A tryptophan on a helix, with a glutamate next to it, is the landmark of this site on a helix-turn-helix domain-containing protein from Francisella. The binder was a nanobody of 120 residues. Every structure and every effect on binding described here was a computational prediction, with nothing measured.

Target sequence: MKSKTQMILEHLQRGDTLSTWEAIQLYKSTRLPAVVKVLSNRGYQIENISPSKNRFGVYRLIKSKNNQTQH

Starting nanobody: QVKLQQSGGGLVQPGGSLRLSCAASESITGINIMGWYRQAPGNQRELVATITNGGDTNYADSVKGRFTISRDNAKNTVYLQMNNLEPGDTAVYYCNLLRFPSSSNVERYWGQGTQVTVSS

Predicted structure:
């Protein structure tokens, strides 16, 4: 049984954008910004490309996990 | 409802350039994101570049510095200028329009795709 977080990660990994509204419709996830924060803390680079960020999100994955610290 | 008419693909040698065009059948001055995606055989679809109605752009890391997205609202058209092309850029390129009639709605439209092939 896949979590909503895992389903959302797989959606983004397919190369598709995901809006706040679509996360509710497709995955019953009313907390997409929180899911994105969880994924970002795990090292995924996710950008919000919304034309109106104060009203809704549109997220995309930049590909693979981000290196947190490199010297 | 909105038709996206793509043009400009083809075969090019490594190091060459192409310009892709995508014309929308309706005005693109409202709240929207236009962009380009690509998909090579055996790979997942990749977002290449986006541009908002306000002109803010985003690029995949793999194309930064080589590709430039722009829009001409008077012509309802978005462009992708692709320079210094590499074999890894070979894919079908799709134009995409996301319209946001409200904060709780999104409309998605896709062009038919244009093949870009980079090969000697």
């Amino acid at each position: 049984m896949k979590s909503k977080t895992q389903m959302i990660l797989e959606h983004l990994q397919r190369g598709d954008t995901l809006s706040t509204w679509e996360a509710i419709q497709l995955y019953k996830s009313t907390r997409l910004p929180a899911v994105v924060k969880v994924l970002s803390n795990r090292g995924y680079q996710i950008e919000n490309i919304s034309p109106s960020k104060n009203r809704f999100g549109v997220y995309r994955l930049i590909k693979s996990k981000n290196n947190q610290t490199q010297h | 409802q909105v038709k996206l008419q793509q043009s400009g693909g083809g075969l090019v040698q490594p190091g060459g350039s192409l310009r892709l065009s995508c014309a929308a059948s309706e005005s693109i001055t409202g709240i929207n994101i236009m962009g380009w995606y690509r998909q090579a055989p055996g790979n997942q679809r990749e977002l290449v570049a986006t541009i908002t109605n306000g002109g803010d752009t985003n690029y995949a890391d793999s194309v930064k510095g080589r590709f430039t997205i722009s829009r001409d609202n008077a012509k309802n058209t978005v462009y992708l200028q692709m320079n210094n092309l590499e074999p890894g850029d070979t894919a079908v390129y799709y134009c995409n329009l996301l319209r946001f009639p409200s904060s709780s709605n999104v409309e998605r439209y896709w062009g038919q795709g244009t093949q870009v092939t980079v090969s000697s």

Numbering is sequential along each chain and follows no antibody scheme. At the start, the nanobody's CDR3 loop reached the target's Trp21, Glu22 and Thr17, while all three CDRs shared a hydrophobic patch of target Ile49, Pro51, Phe56 and Val58. The framework met target Arg14, Asp16 and Arg60. Each candidate was made from the best design so far, called the reference, and compared with it.

## Candidate 1: S103G and R108L

Both mutations fell in CDR3. Binder Ser103 had rested on target Phe56, while binder Arg108 had hydrogen-bonded to the backbone and side chain of target Thr17 and formed a salt bridge with Glu22. With S103G and R108L applied, predicted binding weakened greatly.

The candidate could not be placed reliably on the target. Leucine can make none of arginine's polar interactions, which is a likely cause, although glycine may also have loosened the loop.

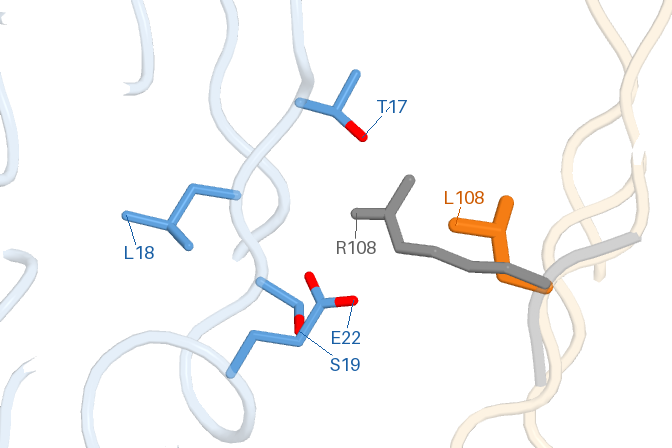
R108L laid onto the earlier pose, with the old side chain gray, the new one orange, and target Thr17, Leu18, Ser19 and Glu22 blue. Here and below, any dashes link polar atoms that lie close in one sampled model; some don't hold up in repeat predictions, and the text doesn't count them.

## Candidate 2: N58T and S104F

In CDR2, Asn58 had leaned on target Ile49, and in CDR3, Ser104 had lain against target Trp21. Set against the reference, the N58T and S104F variant was predicted to bind far more strongly, and it became the new reference.

Thr58 and Phe104 kept those partners. Phe104 added a backbone hydrogen bond to target Trp21, and binder Ser103 gained a hydrogen bond to target Arg55. A phenyl ring plausibly covers tryptophan better than serine does, and threonine's methyl suits isoleucine, so either mutation could have contributed.

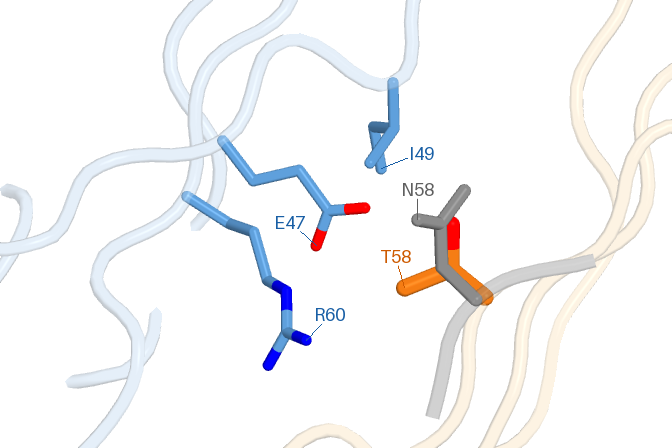
N58T beside target Glu47, Ile49 and Arg60.

## Candidate 3: I31P and N105A

Ile31 in CDR1 had sat against target Pro51, and Asn105 in CDR3 had only grazed target Trp21. With I31P and N105A swapped in, the nanobody ended up a stronger predicted binder, and both were carried forward.

Pro31 and Ala105 made the same contacts as their predecessors, which left the gain unexplained. Proline may have helped by stiffening CDR1.

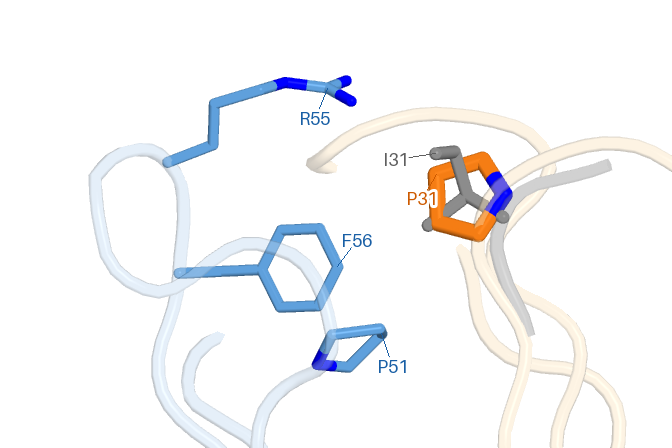
I31P near target Pro51, Arg55 and Phe56.

## Candidate 4: N32I and S103V

Asn32 in CDR1 had brushed target Pro51, while Ser103 in CDR3 had hydrogen-bonded to target Arg55. The computed outcome of N32I and S103V was a less stable complex, so the reference stayed.

Binder Ile32 remained peripheral, and Val103 lay against target Arg55 and Phe56. Valine has no hydroxyl to keep the hydrogen bond, but the cost could equally have come from Ile32.

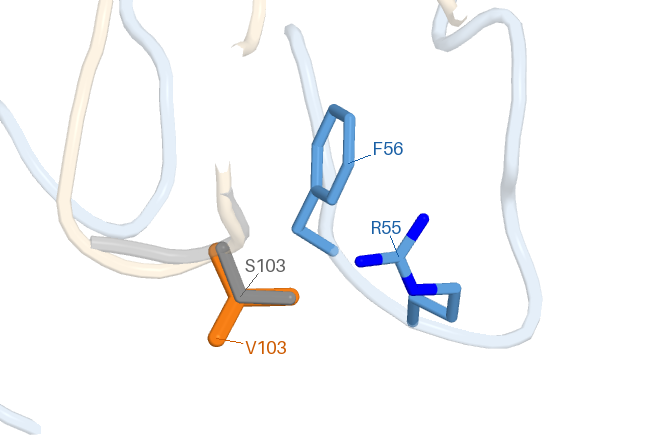
S103V beside target Arg55 and Phe56.

## Candidate 5: I33T and T50I

Ile33 in CDR1 had nestled among target Ile49, Pro51 and Val58, whereas Thr50 in CDR2 had scarcely reached Ile49. When I33T and T50I were applied, the modelled association weakened sharply, and neither was kept.

No dependable binding geometry emerged. A smaller, polar threonine probably suited the hydrophobic patch poorly, though the larger Ile50 might also have crowded its neighbours.

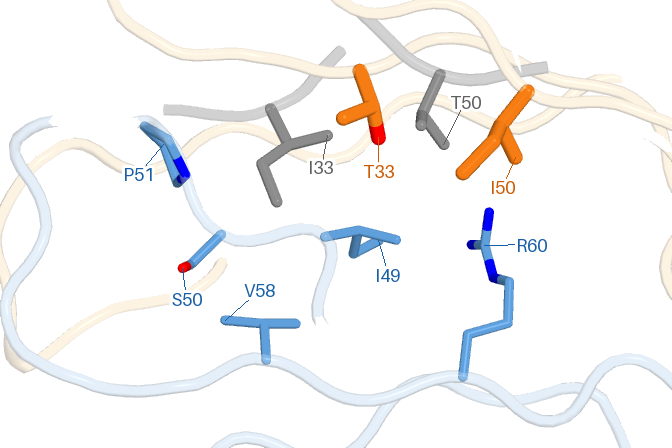
I33T and T50I with target residues including Ile49, Pro51 and Val58.

## Candidate 6: A105V and R108K

In CDR3, Ala105 had skimmed target Trp21, and Arg108 had held target Thr17 and Glu22. Compared with the reference, the A105V and R108K variant was a much weaker predicted binder and was dropped.

Lys108 kept the hydrogen bonds and salt bridge, while Val105 found no steady partner. The nanobody shifted, bringing its Tyr37, Ser102 and Phe104 to target Gly15, Arg55 and Phe56, respectively. Meanwhile binder Ile33 left target Pro51 and Val58, and binder Arg45 lost its salt bridge to target Asp16. Those losses may explain the decline, with either the shorter lysine or the branched valine prompting the shift.

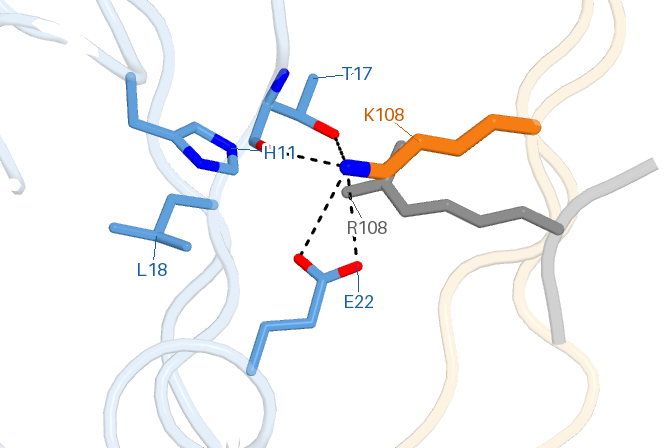
R108K among target His11, Thr17, Leu18 and Glu22.

## Candidate 7: L98F and V106L

Leu98 in CDR3 had lightly touched target Thr17 and Val58, and Val106 in the same loop had rested on target Glu22. Swapping in L98F and V106L left a far weaker binder in the prediction, and the reference stood.

Phe98 pressed against target Thr17, and Leu106 stayed on Glu22. These contacts did not explain the loss, though the added bulk may have strained the loop.

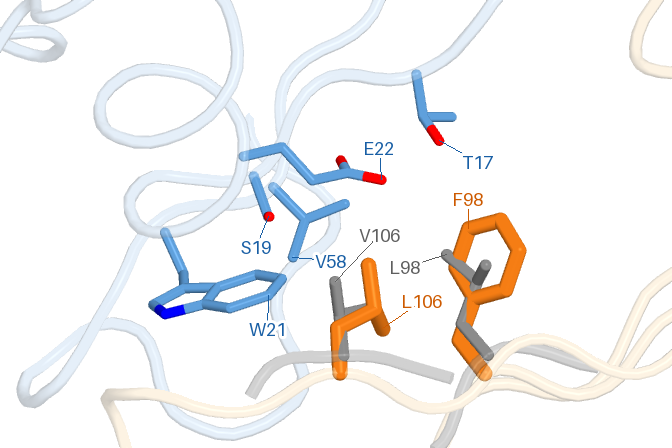
V106L and L98F with target Thr17, Ser19, Trp21, Glu22 and Val58.

## Candidate 8: F104N and R108Q

Binder Phe104 had lain on target Trp21 with a backbone hydrogen bond, and binder Arg108 had linked target Thr17 and Glu22. The predicted outcome of F104N and R108Q was a severely destabilized complex, and both were discarded.

The nanobody's placement became uncertain. CDR3 had given up an aromatic ring and a positive charge together, and either loss could have been responsible.

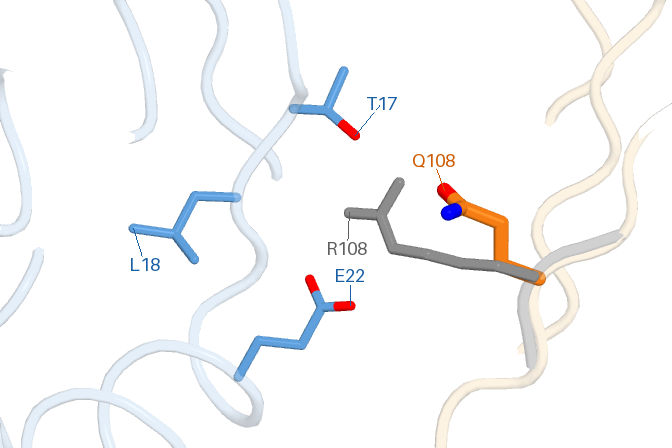
R108Q laid onto the earlier pose, near target Thr17, Leu18 and Glu22.

## Candidate 9: S103V and A105T

Within CDR3, Ser103 had hydrogen-bonded to target Arg55, and Ala105 had just reached target Trp21. With S103V and A105T applied, binding was expected to weaken, so the reference was retained.

Val103 again lay against target Arg55 and Phe56, while Thr105 stayed marginal. The lost hydrogen bond may have mattered, or the loop may have accommodated a branched residue at 105 poorly.

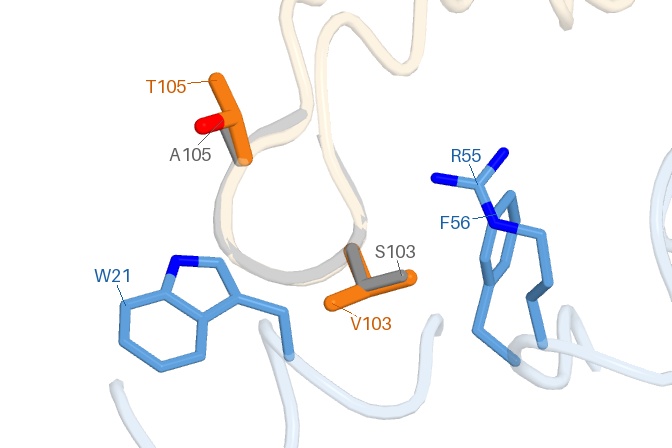
S103V and A105T near target Trp21, Arg55 and Phe56.

## Candidate 10: P31D and T58K

Pro31 in CDR1 had met target Pro51, and Thr58 in CDR2 had met target Ile49. Against the reference, the P31D and T58K variant was computed to bind far more weakly and was set aside.

There was no trustworthy pose to inspect. Both mutations brought charges to nonpolar contacts, where shedding water would probably be costly.

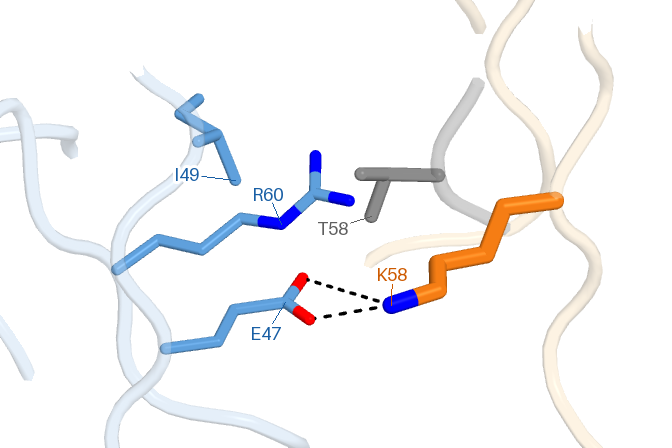
T58K beside target Glu47, Ile49 and Arg60.

## Candidate 11: T52N and V106A

Thr52 in CDR2 had leaned on target Pro51, and Val106 in CDR3 on target Glu22. With T52N and V106A swapped in, the nanobody ended up a much weaker predicted binder, and neither was adopted.

It found no convincing position on the target. Both mutations removed methyl groups, so poorer packing at either spot is a reasonable guess.

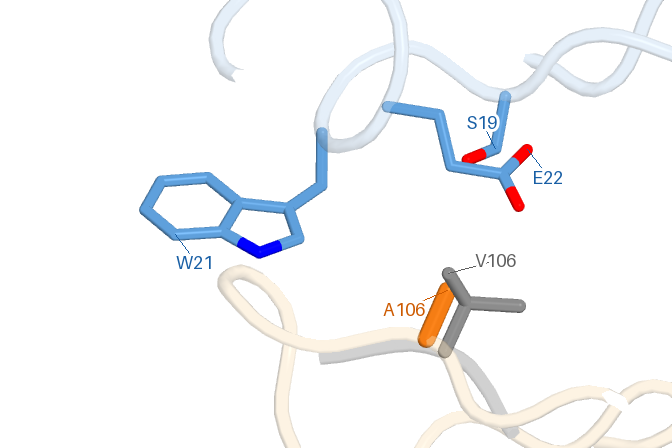
V106A near target Ser19, Trp21 and Glu22.

## Candidate 12: F104D and R108N

In CDR3, Phe104 had covered target Trp21, while Arg108 had engaged target Thr17 and Glu22. The modelled result of F104D and R108N was a far less stable complex, leaving the reference unchanged.

No reliable contacts could be read. Aspartate offers tryptophan little nonpolar surface, and asparagine lacks arginine's reach and charge, so both probably hurt.

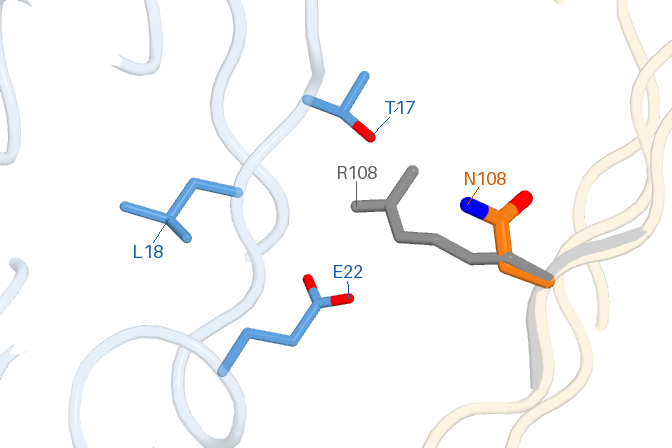
R108N laid onto the earlier pose, with target Thr17, Leu18 and Glu22.

## Candidate 13: S103T and R108N

Binder Ser103 had hydrogen-bonded to target Arg55, and binder Arg108 had bridged target Thr17 and Glu22. When S103T and R108N were applied, predicted binding fell steeply, and the pair was dropped.

The pose was again unresolved, although binder Phe104 remained. Since threonine preserves serine's hydroxyl, suspicion fell mainly on the lost arginine, without the pair proving it.

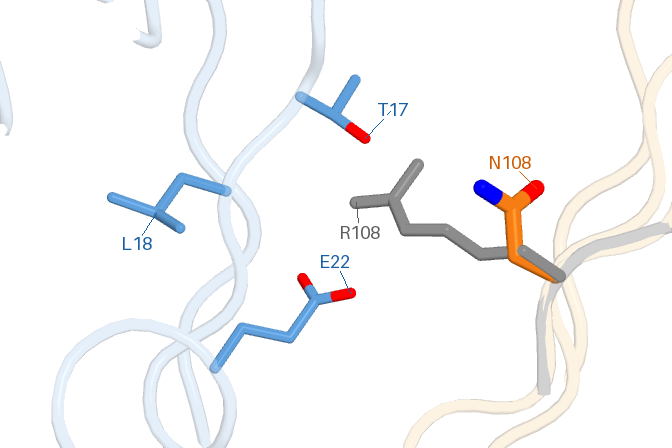
R108N superimposed on the earlier pose beside target Thr17, Leu18 and Glu22.

## Candidate 14: I33M and S102Y

Ile33 in CDR1 had fitted against target Ile49, Pro51 and Val58, and Ser102 in CDR3 had grazed target Arg55. Relative to the reference, the I33M and S102Y variant was a far weaker predicted binder and was not kept.

Met33 reached the same partners, while Tyr102 made no lasting contact. So small a change did not explain the drop; methionine's flexibility or tyrosine's bulk may have contributed.

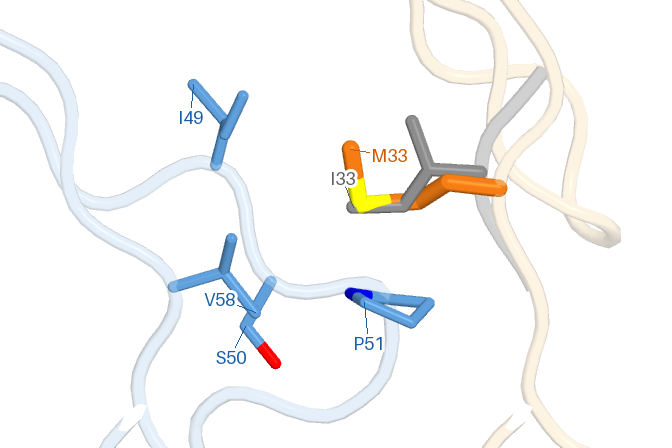
I33M among target Ile49, Ser50, Pro51 and Val58.

## Candidate 15: Y59R and R108I

Tyr59 in CDR2 had made a backbone hydrogen bond to target Arg60, and Arg108 in CDR3 had held target Thr17 and Glu22. Swapping in Y59R and R108I gave a much weaker computed binder, so the reference remained.

The complex could not be modelled with confidence. Isoleucine cannot supply the polar contacts at 108, and the new Arg59 might have been repelled by target Arg60.

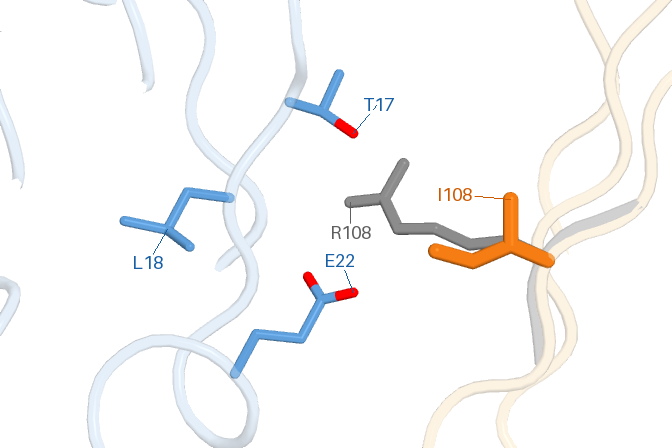
R108I laid onto the earlier pose, near target Thr17, Leu18 and Glu22.

## Candidate 16: P31D and F104T

Binder Pro31 had rested on target Pro51, and binder Phe104 on target Trp21. Together, P31D and F104T were predicted to destabilize the complex greatly, and both were discarded.

No clear binding mode appeared. Each mutation replaced a nonpolar ring with a polar side chain, presumably a poorer match for the target ring opposite.

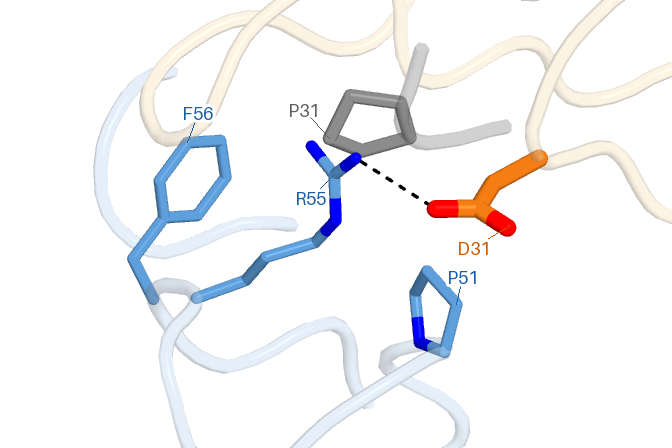
P31D near target Pro51, Arg55 and Phe56.

## Candidate 17: L98I and S103V

In CDR3, Leu98 had brushed target Thr17 and Val58, and Ser103 had hydrogen-bonded to target Arg55. With L98I and S103V applied, predicted binding strengthened, and this candidate became the reference.

Ile98 only grazed target Thr17, Val103 lay against Arg55 without the hydrogen bond, and binder Val106 gained contact with target Trp21. Because S103V had appeared in two weaker candidates, Ile98 may have made the difference by adjusting the loop, but neither mutation was tested alone.

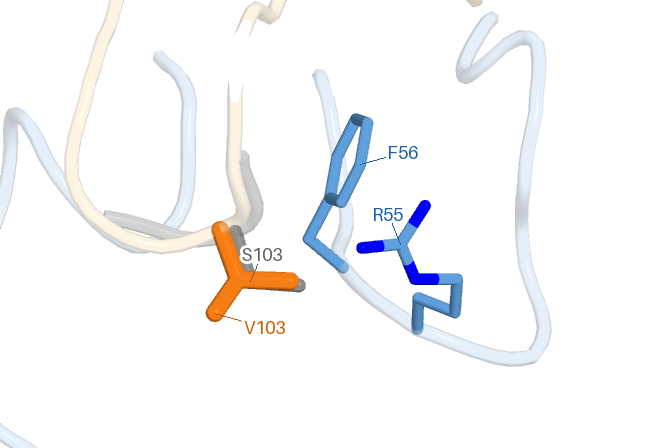
S103V with target Arg55 and Phe56.

## Candidate 18: T58Q and F104S

Thr58 in CDR2 had by now been touching both target Ile49 and Arg60, and Phe104 in CDR3 still lay on target Trp21. Set against the reference, the T58Q and F104S variant was predicted to bind far more weakly and was rejected.

Its position on the target was indeterminate. Losing the ring was a likely cause, but the starting design had docked with Ser104, so the longer Gln58 or the intervening mutations probably mattered too.

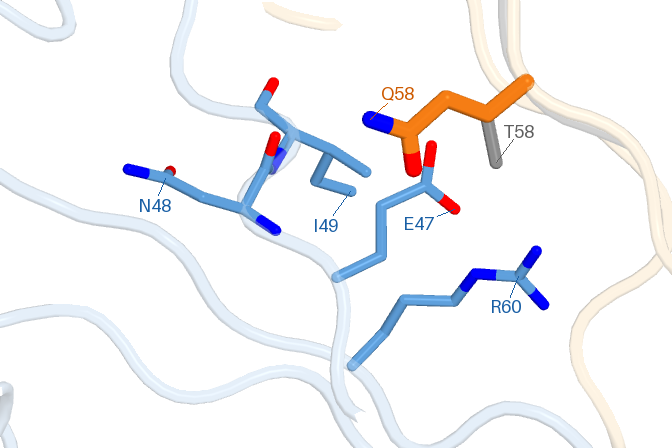
T58Q laid onto the earlier pose, with target Glu47, Asn48, Ile49 and Arg60.

## Candidate 19: A105Y and V106G

In CDR3, Ala105 had skimmed target Trp21, while Val106 had pressed on target Trp21 and Glu22. With A105Y and V106G swapped in, the nanobody ended up a far weaker predicted binder, and the reference held.

Tyr105 settled on target Trp21, but Gly106 hardly reached it and lost Glu22. Binder Thr58 gained a hydrogen bond to target Glu47, while binder Tyr59 lost its backbone bond to target Arg60. Glycine plausibly cost packing and rigidity that tyrosine could not restore.

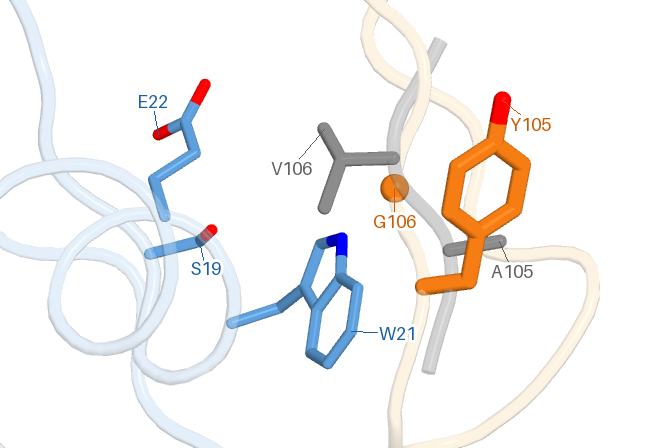
V106G and A105Y beside target Ser19, Trp21 and Glu22.

## The resulting design

Candidate 17 was the best overall, carrying I31P, N58T, L98I, S103V, S104F and N105A. It was predicted to bind far better than the starting nanobody, and its interface was modelled with confidence.

Final sequence: QVKLQQSGGGLVQPGGSLRLSCAASESITGPNIMGWYRQAPGNQRELVATITNGGDTTYADSVKGRFTISRDNAKNTVYLQMNNLEPGDTAVYYCNLIRFPSVFAVERYWGQGTQVTVSS

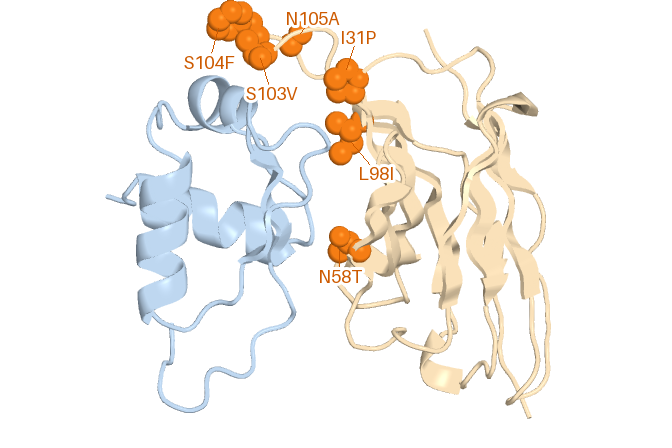
The whole final complex, with the target pale blue, the binder pale orange, and side chains that differ from the start as orange spheres.

## What this target wants

Around the target's Trp21 helix, the predictions favored phenylalanine at binder position 104 against the tryptophan, valine at 106 against Trp21 and Glu22, and arginine at 108 to join Thr17 and Glu22. Every candidate lacking that arginine fared far worse, even with lysine, although each carried a second mutation.

Over the target's hydrophobic patch, they favored compact, uncharged binder residues: Pro31, Ile33, Thr52 and Thr58. Binder Phe100 also covered this patch, and framework Gln44, Arg45 and Leu47 met target Arg14, Asp16 and Arg60, respectively, but those positions were never varied. Binder Tyr59 contributed through its backbone. Ile98, Val103 and Ala105 completed the preferred CDR3, on evidence from paired mutations only.

The predictions argued against charges facing target Pro51 or Ile49, small polar residues at binder position 104, shrinking or enlarging Val106, and extra bulk at the binder's marginal positions 98, 102 and 105.